The target was a LysM peptidoglycan-binding domain-containing protein from a Chloroflexota bacterium. The sequence used may represent just one domain of it.

Target sequence: MPESNESHREYPKDQAATETATRTYTVESGDNLSAIAKQELGDANRWREIYELNKDLIGNNPDLIQPGMELKLPS

Its binding site spanned short helices and the neighboring loops, and the starting design was a helical minibinder of 89 residues.

Starting binder: SKKEEELLFEISMEILYRVEDKYRGESDKIIGKNIVKELRKVFKTARQARNFIMRLYKIFGPPEEAEGYEKELMKGLKKLLKELEKLEQ

The two are predicted to dock like this:
């Protein structure tokens, strides 16, 4: 059984490093918030969580995302 | 005017948020249909409905990519648009 691929997933250092990092996603051309939410969070309907977390960057309306924006992702 | 169109979009999104919050935990169909029900009170012309649908594409993507209540909402809005277009013929 090849354990080298999966043993690091149980490694405590990986868990600790993950807990200290803010996860982000950089908007690409043609993206929309629902697709980002599906891809990154597994649920397209969580687009509103992404919008609210990044409202200062995105602006007053959720359709204003632009390529190159770095969006903070909820946990 | 552009200011009026932007205000209408903001009002329409606030309706979406309010209905989503009110019906949290209900089925996607119930949420989507109730959003459409409220938006029927707001959209007076086919152009207004069409403009909102076009902006929702920037959030949800095309209907074939939409999931959950987004899909039900887009279906209902397209039906509303067709009804308004028919009345304006």

The site centered on the target's Trp47, with Tyr51 and Pro62 offering more surface to pack against. Around them lay the charged Lys38, Arg48 and Asp63, along with Ser34 and several asparagines. The binder met this patch with helices 1, 3 and 4 and the loop before helix 4.

All structures and binding changes here were predicted by a computational model, not measured. Each round made substitutions in the best design so far, called the parent.

## Round 1: Arg55

Arginine 55 in binder helix 3, which formed a salt bridge with the target's Asp63, was changed to asparagine. The variant was predicted to bind far worse and was dropped.

The binder shifted, with Asn55 resting against target Pro62 and hydrogen bonding to the backbone of Leu64. These contacts from a short, neutral side chain apparently could not replace the charge pair.

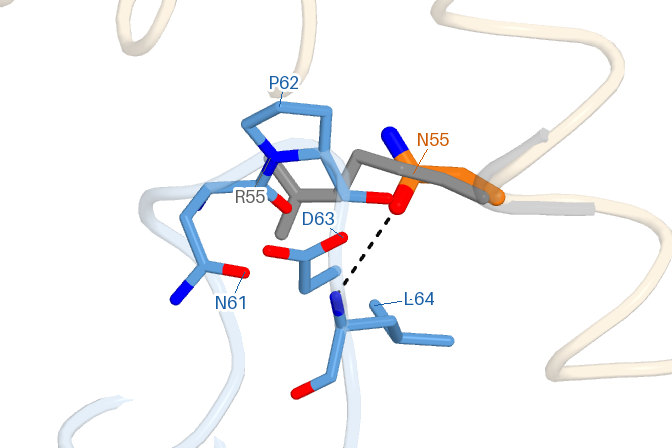
Arginine 55 (gray) to asparagine (orange) near target Asn61, Pro62, Asp63 and Leu64 (blue), with the parent overlaid on the new pose. Dashes in these pictures mark polar contacts in a single prediction; only those that persist from model to model count as bonds in the text.

## Round 2: Gly68

Glycine 68, a binder loop residue that grazed target Asn45, was changed to histidine. With this substitution, the binder was expected to bind much less tightly, so glycine stayed.

His68 found no lasting partner, and neighboring Tyr69 lost its contacts with target Asn45 and Trp47. Glycine's flexible backbone may have allowed the turn that positioned Tyr69.

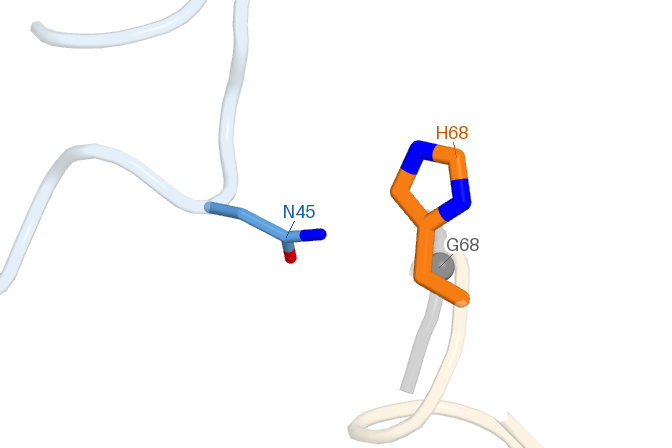
Glycine 68 to histidine, beside target Asn45.

## Round 3: Glu6 and Lys86

Glutamate 6 in helix 1 was changed to glutamine, and lysine 86 in helix 4 to leucine. Glu6 had hydrogen bonded to target Asn61, while Lys86 had no regular contact with the target. Predicted binding was enhanced, and this mutant became the parent.

Gln6 kept the hydrogen bond, and Leu86 stayed out of the interface. Binder Phe9 gained packing against target Pro62, and binder Arg55 added contacts with Asn61 and Asp63, although binder Glu70 lost its bond to Trp47. Removing a negative charge in the region of Asp63 may have helped, as may leucine's preference for helices, but neither substitution was tested alone.

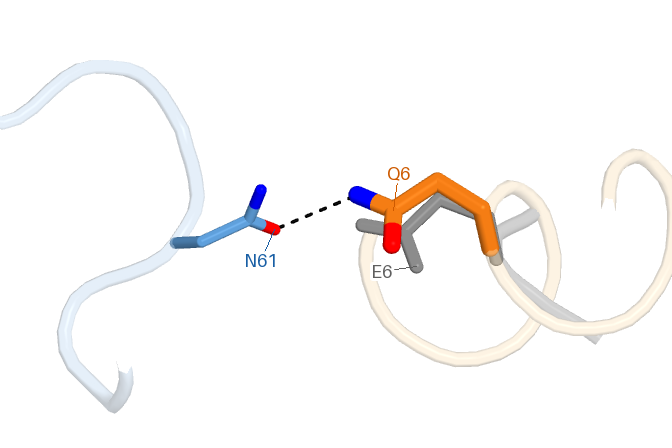
Glutamate 6 to glutamine, beside target Asn61.

## Round 4: Phe60

Phenylalanine 60 in binder helix 3, which lay against target Trp47, was changed to lysine. This sharply weakened modelled binding and was rejected.

Lys60 touched target Trp47 and Ser34, but the binder's Tyr69 and Glu70 lost their hydrogen bonds to those residues. A flexible, charged chain was probably a poor stand-in for a ring beside tryptophan.

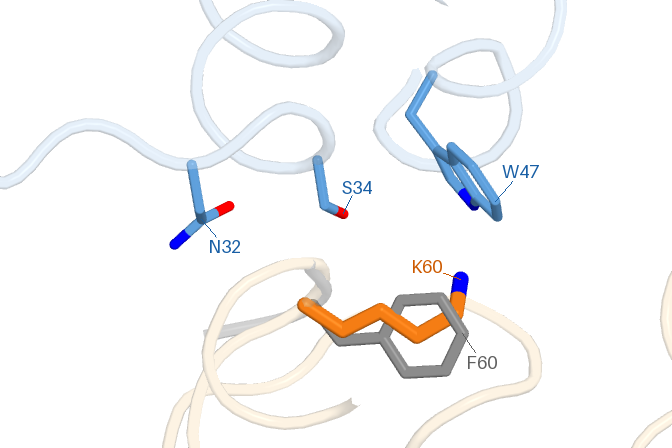
Phenylalanine 60 to lysine, with target Asn32, Ser34 and Trp47.

## Round 5: Glu10 and Tyr69

Glutamate 10 in helix 1 went to histidine, and tyrosine 69 in helix 4 to phenylalanine. Glu10 had only brushed target Asn60, whereas Tyr69 leaned on target Asn45 and hydrogen bonded to Trp47. Predicted affinity fell steeply, and the parent stood.

The model could not place this binder reliably. Phenylalanine lacks the hydroxyl that probably bonded to Trp47, although the histidine could also have been responsible.

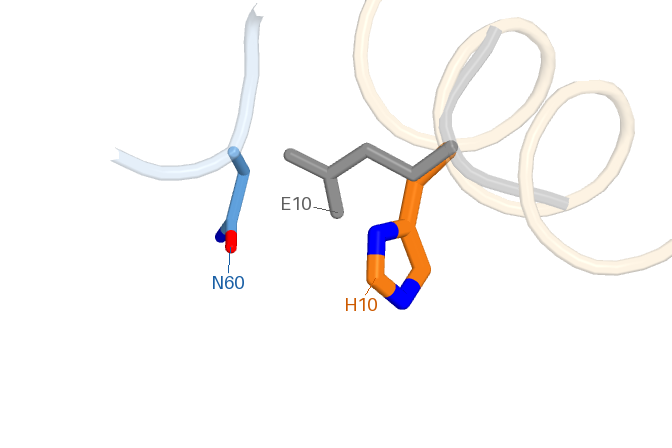
Glutamate 10 to histidine near target Asn60, with the variant overlaid on the parent's pose.

## Round 6: Arg55

Arginine 55, now engaging both Asn61 and Asp63 on the target, was changed to tyrosine. The variant was dropped as a far worse binder in the prediction.

Tyr55 settled against target Leu64, the pose moved, and binder Glu20 lost its salt bridge to target Arg48. A small and a large neutral replacement had now both displaced the binder, suggesting that arginine's charge and reach anchored it.

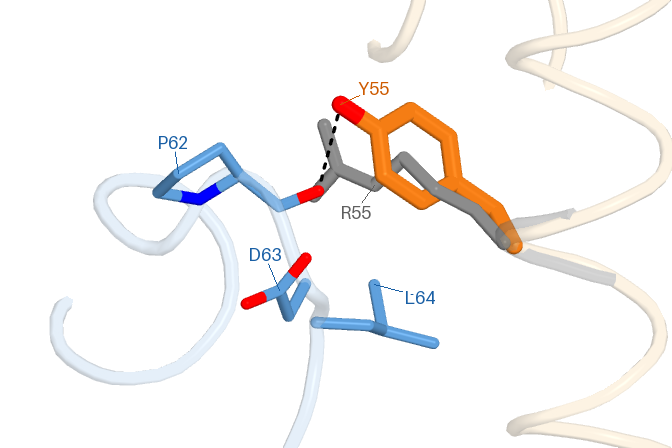
Arginine 55 to tyrosine near target Pro62, Asp63 and Leu64, with the parent overlaid on the new pose.

## Round 7: Ile59

Isoleucine 59 in helix 3 was changed to threonine. Its side chain had nestled among target Trp47, Pro62 and Asp63 while its backbone hydrogen bonded to Ser34. With threonine, the binder was expected to hold far less tightly, and isoleucine was retained.

No dependable pose emerged. Threonine branches like isoleucine but is smaller and polar, so it probably filled this largely nonpolar spot poorly.

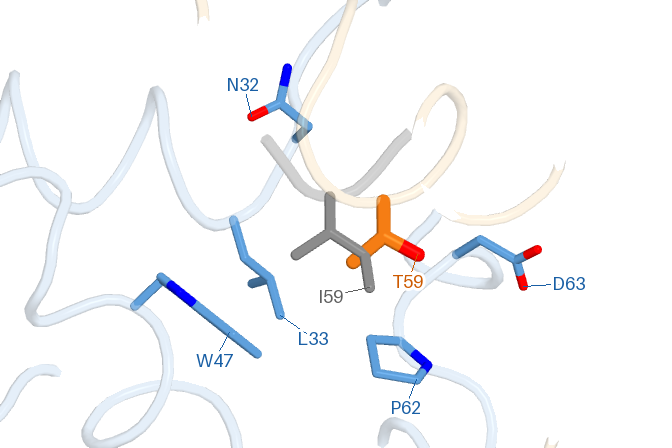
Isoleucine 59 to threonine, with target Leu33, Trp47, Pro62 and Asp63.

## Round 8: Glu20 and Ile59

Glutamate 20 in helix 1 was changed to aspartate, and isoleucine 59 to arginine. The former had paired with target Arg48, and the latter sat against Trp47, Pro62 and Asp63. Computed binding was greatly diminished, and the mutant was discarded.

Its placement was too uncertain to read contacts from. A long, charged residue at position 59 seemed the likelier problem, though shortening the acid may have contributed.

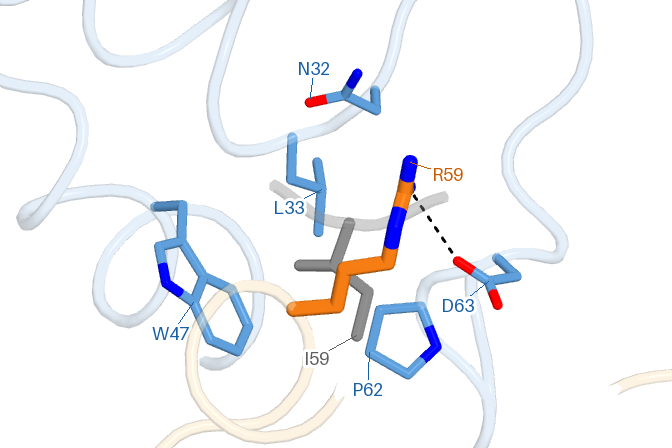
Isoleucine 59 to arginine, with target Leu33, Trp47, Pro62 and Asp63.

## Round 9: Glu20 and Glu67

Glutamate 20 went to valine, and glutamate 67 in the binder's loop to aspartate. They had formed salt bridges with target Arg48 and Lys38, respectively, and Glu67 also made a backbone hydrogen bond with Asn45. The pair weakened predicted binding and was not kept.

Val20 made no stable contact, and Asp67 only skimmed target Ala44 and Asn45. Valine has no charge and aspartate has less reach, which plausibly explained the lost salt bridges, but their separate costs were unknown.

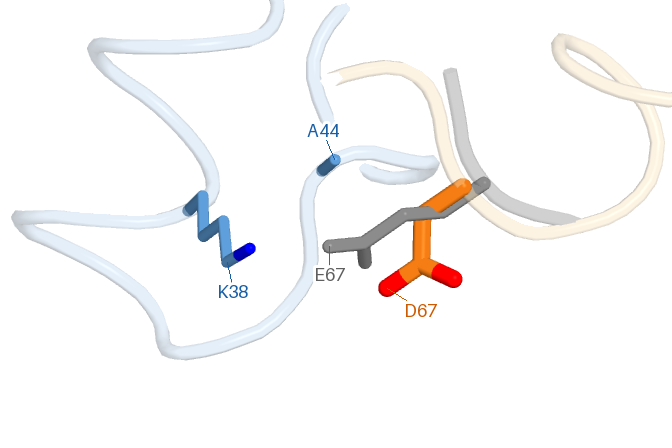
Glutamate 67 to aspartate, with target Lys38 and Ala44.

## Round 10: Arg55 and Glu70

Arginine 55 was changed to glutamine, and glutamate 70 in helix 4 to threonine. Arg55 had held target Asn61 and Asp63, while Glu70 hydrogen bonded to target Ser34 and Asn45. Modelled affinity fell a long way, leaving the parent in place.

The model found no convincing arrangement. Glutamine cannot form a salt bridge, and threonine was probably too short for glutamate's partners, so either could have done the damage.

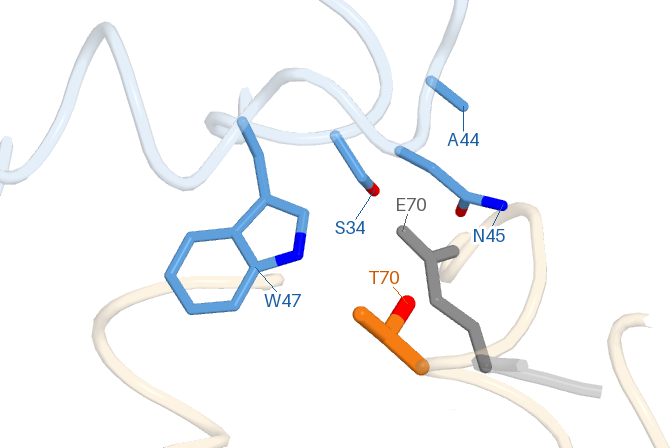
Glutamate 70 to threonine, with target Ser34, Ala44, Asn45 and Trp47.

## Round 11: Phe60

Phenylalanine 60, still against target Trp47, was changed to arginine. The variant was predicted to bind far worse and was set aside.

Its pose was unresolved. Together with the lysine result, this suggested that the surface beside Trp47 favored a nonpolar ring over a positive charge.

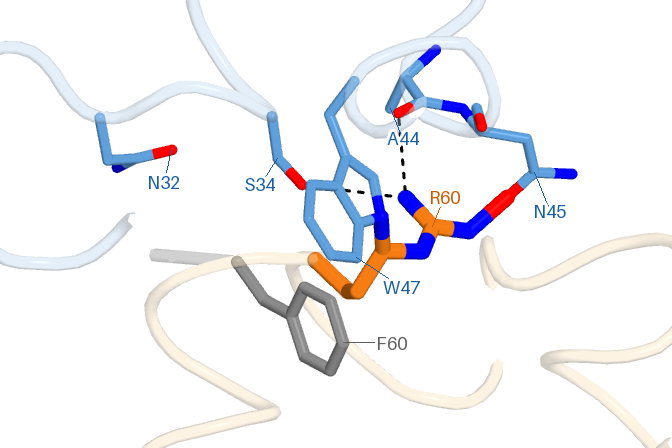
Phenylalanine 60 to arginine, with target Asn32, Ser34, Asn45 and Trp47.

## Round 12: Tyr17

Tyrosine 17 in helix 1, which rested on target Arg48 and Tyr51 in the parent, was changed to phenylalanine. The binder was expected to bind more tightly, and it became the new parent.

Phe17 kept those contacts, adding packing against target Trp47 and a backbone hydrogen bond with Arg48. Binder Glu10 also gained a hydrogen bond to target Asn60. Removing the hydroxyl may have let the ring sit more snugly among the target's aromatics.

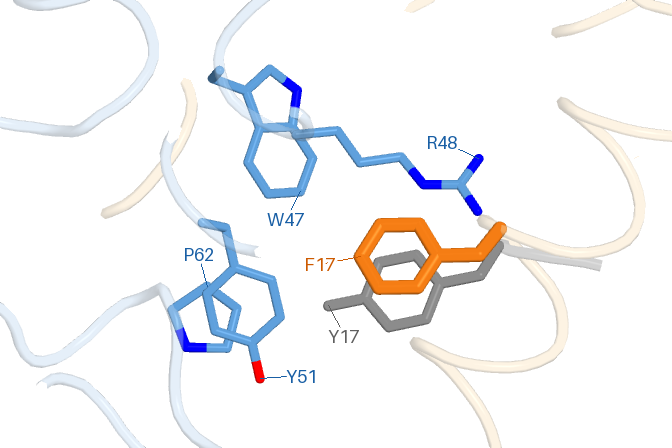
Tyrosine 17 to phenylalanine, with target Trp47, Arg48, Tyr51 and Pro62.

## Round 13: Arg18

Arginine 18 in helix 1, which had no persistent target contact, was changed to glutamate. Predicted binding was roughly preserved, and the substitution was not carried forward.

Glu18 did not engage the target either, which was probably why reversing the charge mattered so little.

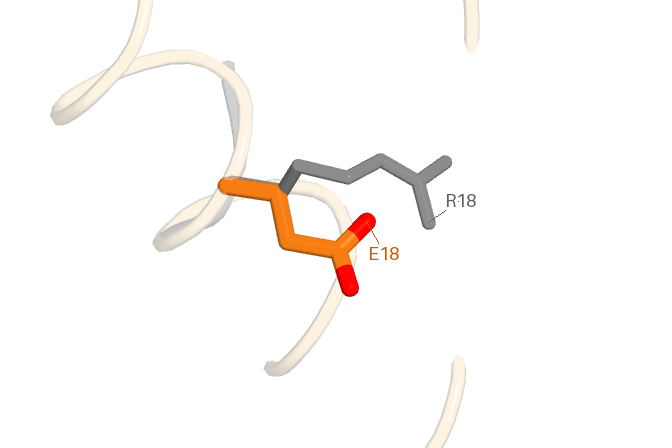
Arginine 18 to glutamate, with no target residue close enough to draw.

## Round 14: Ala66

Alanine 66, a binder loop residue with no regular partner on the target, was changed to methionine. This improved computed binding, and the variant took over as parent.

Met66 also lacked a lasting target contact, so the contacts did not explain the gain.

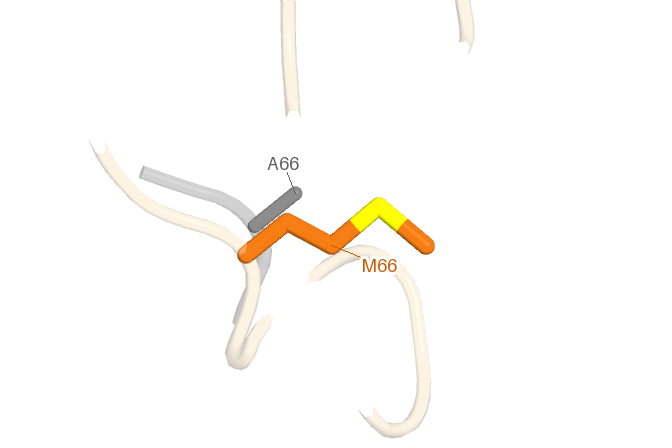
Alanine 66 to methionine, with no target residue near enough to show.

## Round 15: Met13

Methionine 13 in helix 1, which touched target Trp47, was changed to leucine. Predicted affinity stayed about where it was, and the parent kept methionine.

Leu13 lay against target Pro62 instead, apparently trading one hydrophobic contact for another of similar value.

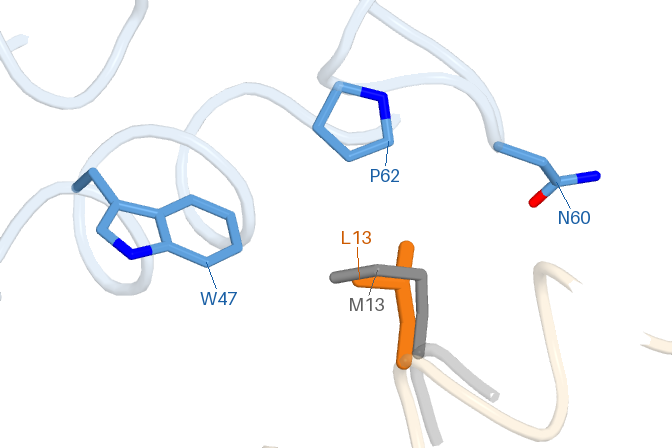
Methionine 13 to leucine, with target Trp47, Asn60 and Pro62.

## Round 16: Lys3 and Glu70

Lysine 3 in helix 1 went to glutamate, and glutamate 70 to methionine. Lys3 had been outside the interface, while Glu70 bonded to target Ser34 and Asn45. The variant was dropped, with far worse predicted binding.

It could not be positioned with confidence. Losing Glu70's hydrogen bonds was the natural suspect, though this round could not separate the substitutions.

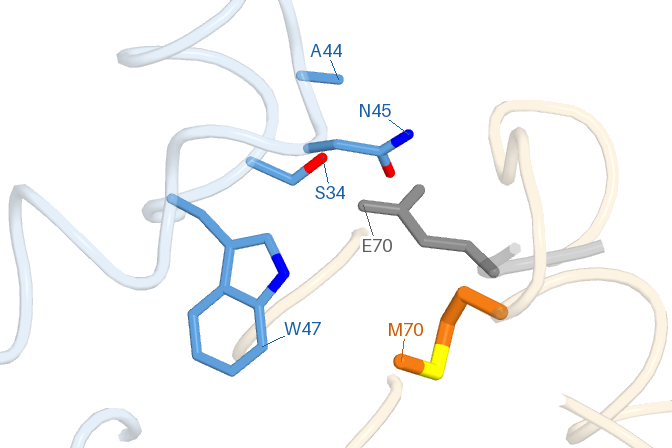
Glutamate 70 to methionine, with target Ser34, Ala44, Asn45 and Trp47.

## Round 17: Glu70

Glutamate 70, the partner of target Ser34 and Asn45, was changed to methionine on its own. The binder was expected to bind much less tightly, so glutamate stayed.

Met70 did not hold on to the target, and binder Gln6 and Glu10 lost their hydrogen bonds too. This substitution was thus enough for a large loss, probably because methionine could not replace a carboxylate as a hydrogen bond acceptor.

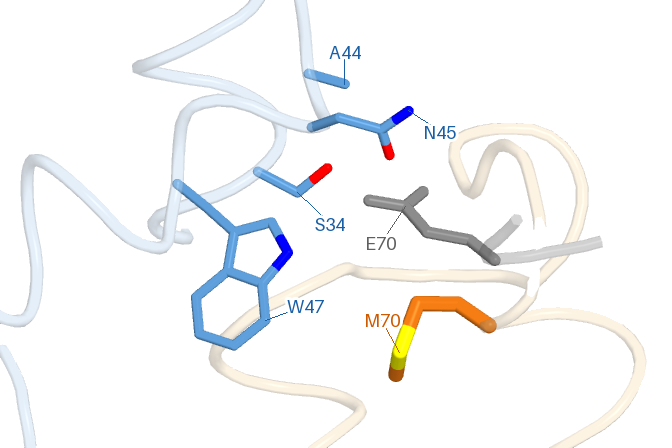
Glutamate 70 to methionine alone, with target Ser34, Ala44, Asn45 and Trp47.

## Round 18: Phe17

Phenylalanine 17, which spanned target Trp47, Arg48 and Tyr51, was changed to valine. Modelled binding was severely diminished, and the mutant was rejected.

Val17 reached only Arg48. The binder shifted, bringing its Phe9 and Met13 against target Tyr51 and losing hydrogen bonds to target Asn60 and Asn61. Valine was probably too small for the space that either aromatic ring had filled.

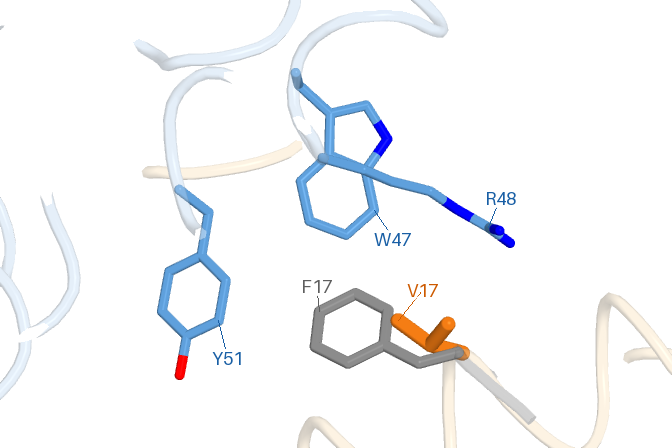
Phenylalanine 17 to valine, with target Trp47, Arg48 and Tyr51.

## Round 19: Glu10

Glutamate 10, which lay against target Asn60 and hydrogen bonded to it, was changed to alanine. Predicted affinity fell, and the parent was retained.

Ala10 made only glancing contact with target Tyr51. Packing along helix 1 rearranged, and binder Gln6 and Phe17 lost their hydrogen bonds, suggesting that Glu10 had helped align the helix.

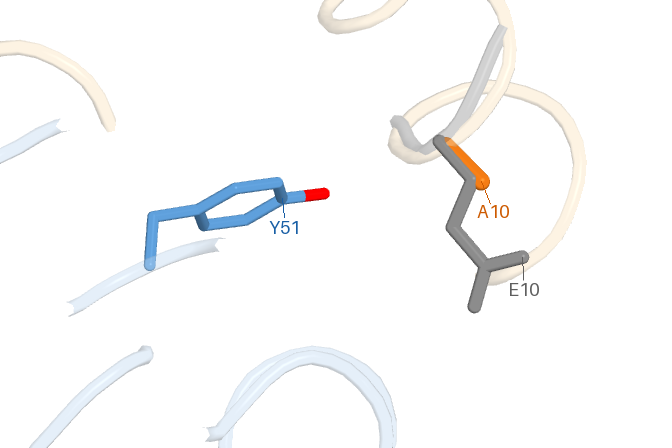
Glutamate 10 to alanine near target Tyr51, with the parent overlaid on the new pose.

## What the predictions favored

The best design was the parent from round 14, predicted to bind far better than the start. It carried glutamate 6 to glutamine, tyrosine 17 to phenylalanine, alanine 66 to methionine and lysine 86 to leucine.

Final binder: SKKEEQLLFEISMEILFRVEDKYRGESDKIIGKNIVKELRKVFKTARQARNFIMRLYKIFGPPEEMEGYEKELMKGLKKLLKELELLEQ

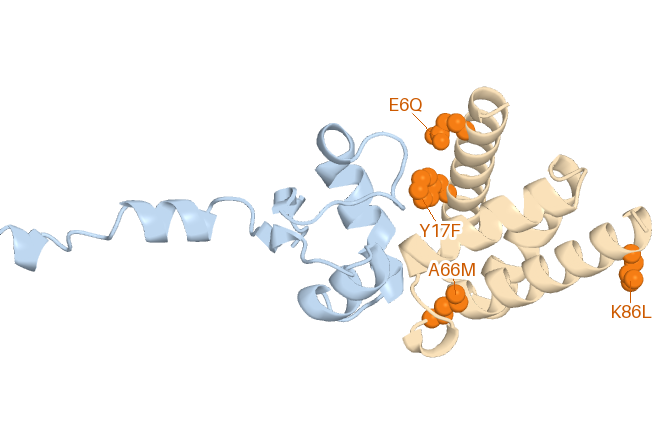
The final complex, with the target in pale blue, the binder in pale orange and side chains that differ from the start as orange spheres.

The predictions favored a hydrophobic center against target Trp47, built from the binder's Phe17, Ile59 and Phe60. At nearby position 13, methionine and leucine served about equally.

Around that center, they favored long polar side chains: binder Arg55 for target Asp63, Glu70 for Ser34 and Asn45, and Glu10 for Asn60. Glutamates at 20 and 67, facing target Arg48 and Lys38, and tyrosine at 69 also looked worth keeping, although they were only changed alongside other residues. Glycine was preferred to histidine at 68, perhaps for the shape of the loop.

The changes to avoid, by these predictions, were a small side chain at 17, a polar one at 59, a positive charge at 60, a neutral residue at 55, and nonpolar replacements for the glutamates at 10 and 70.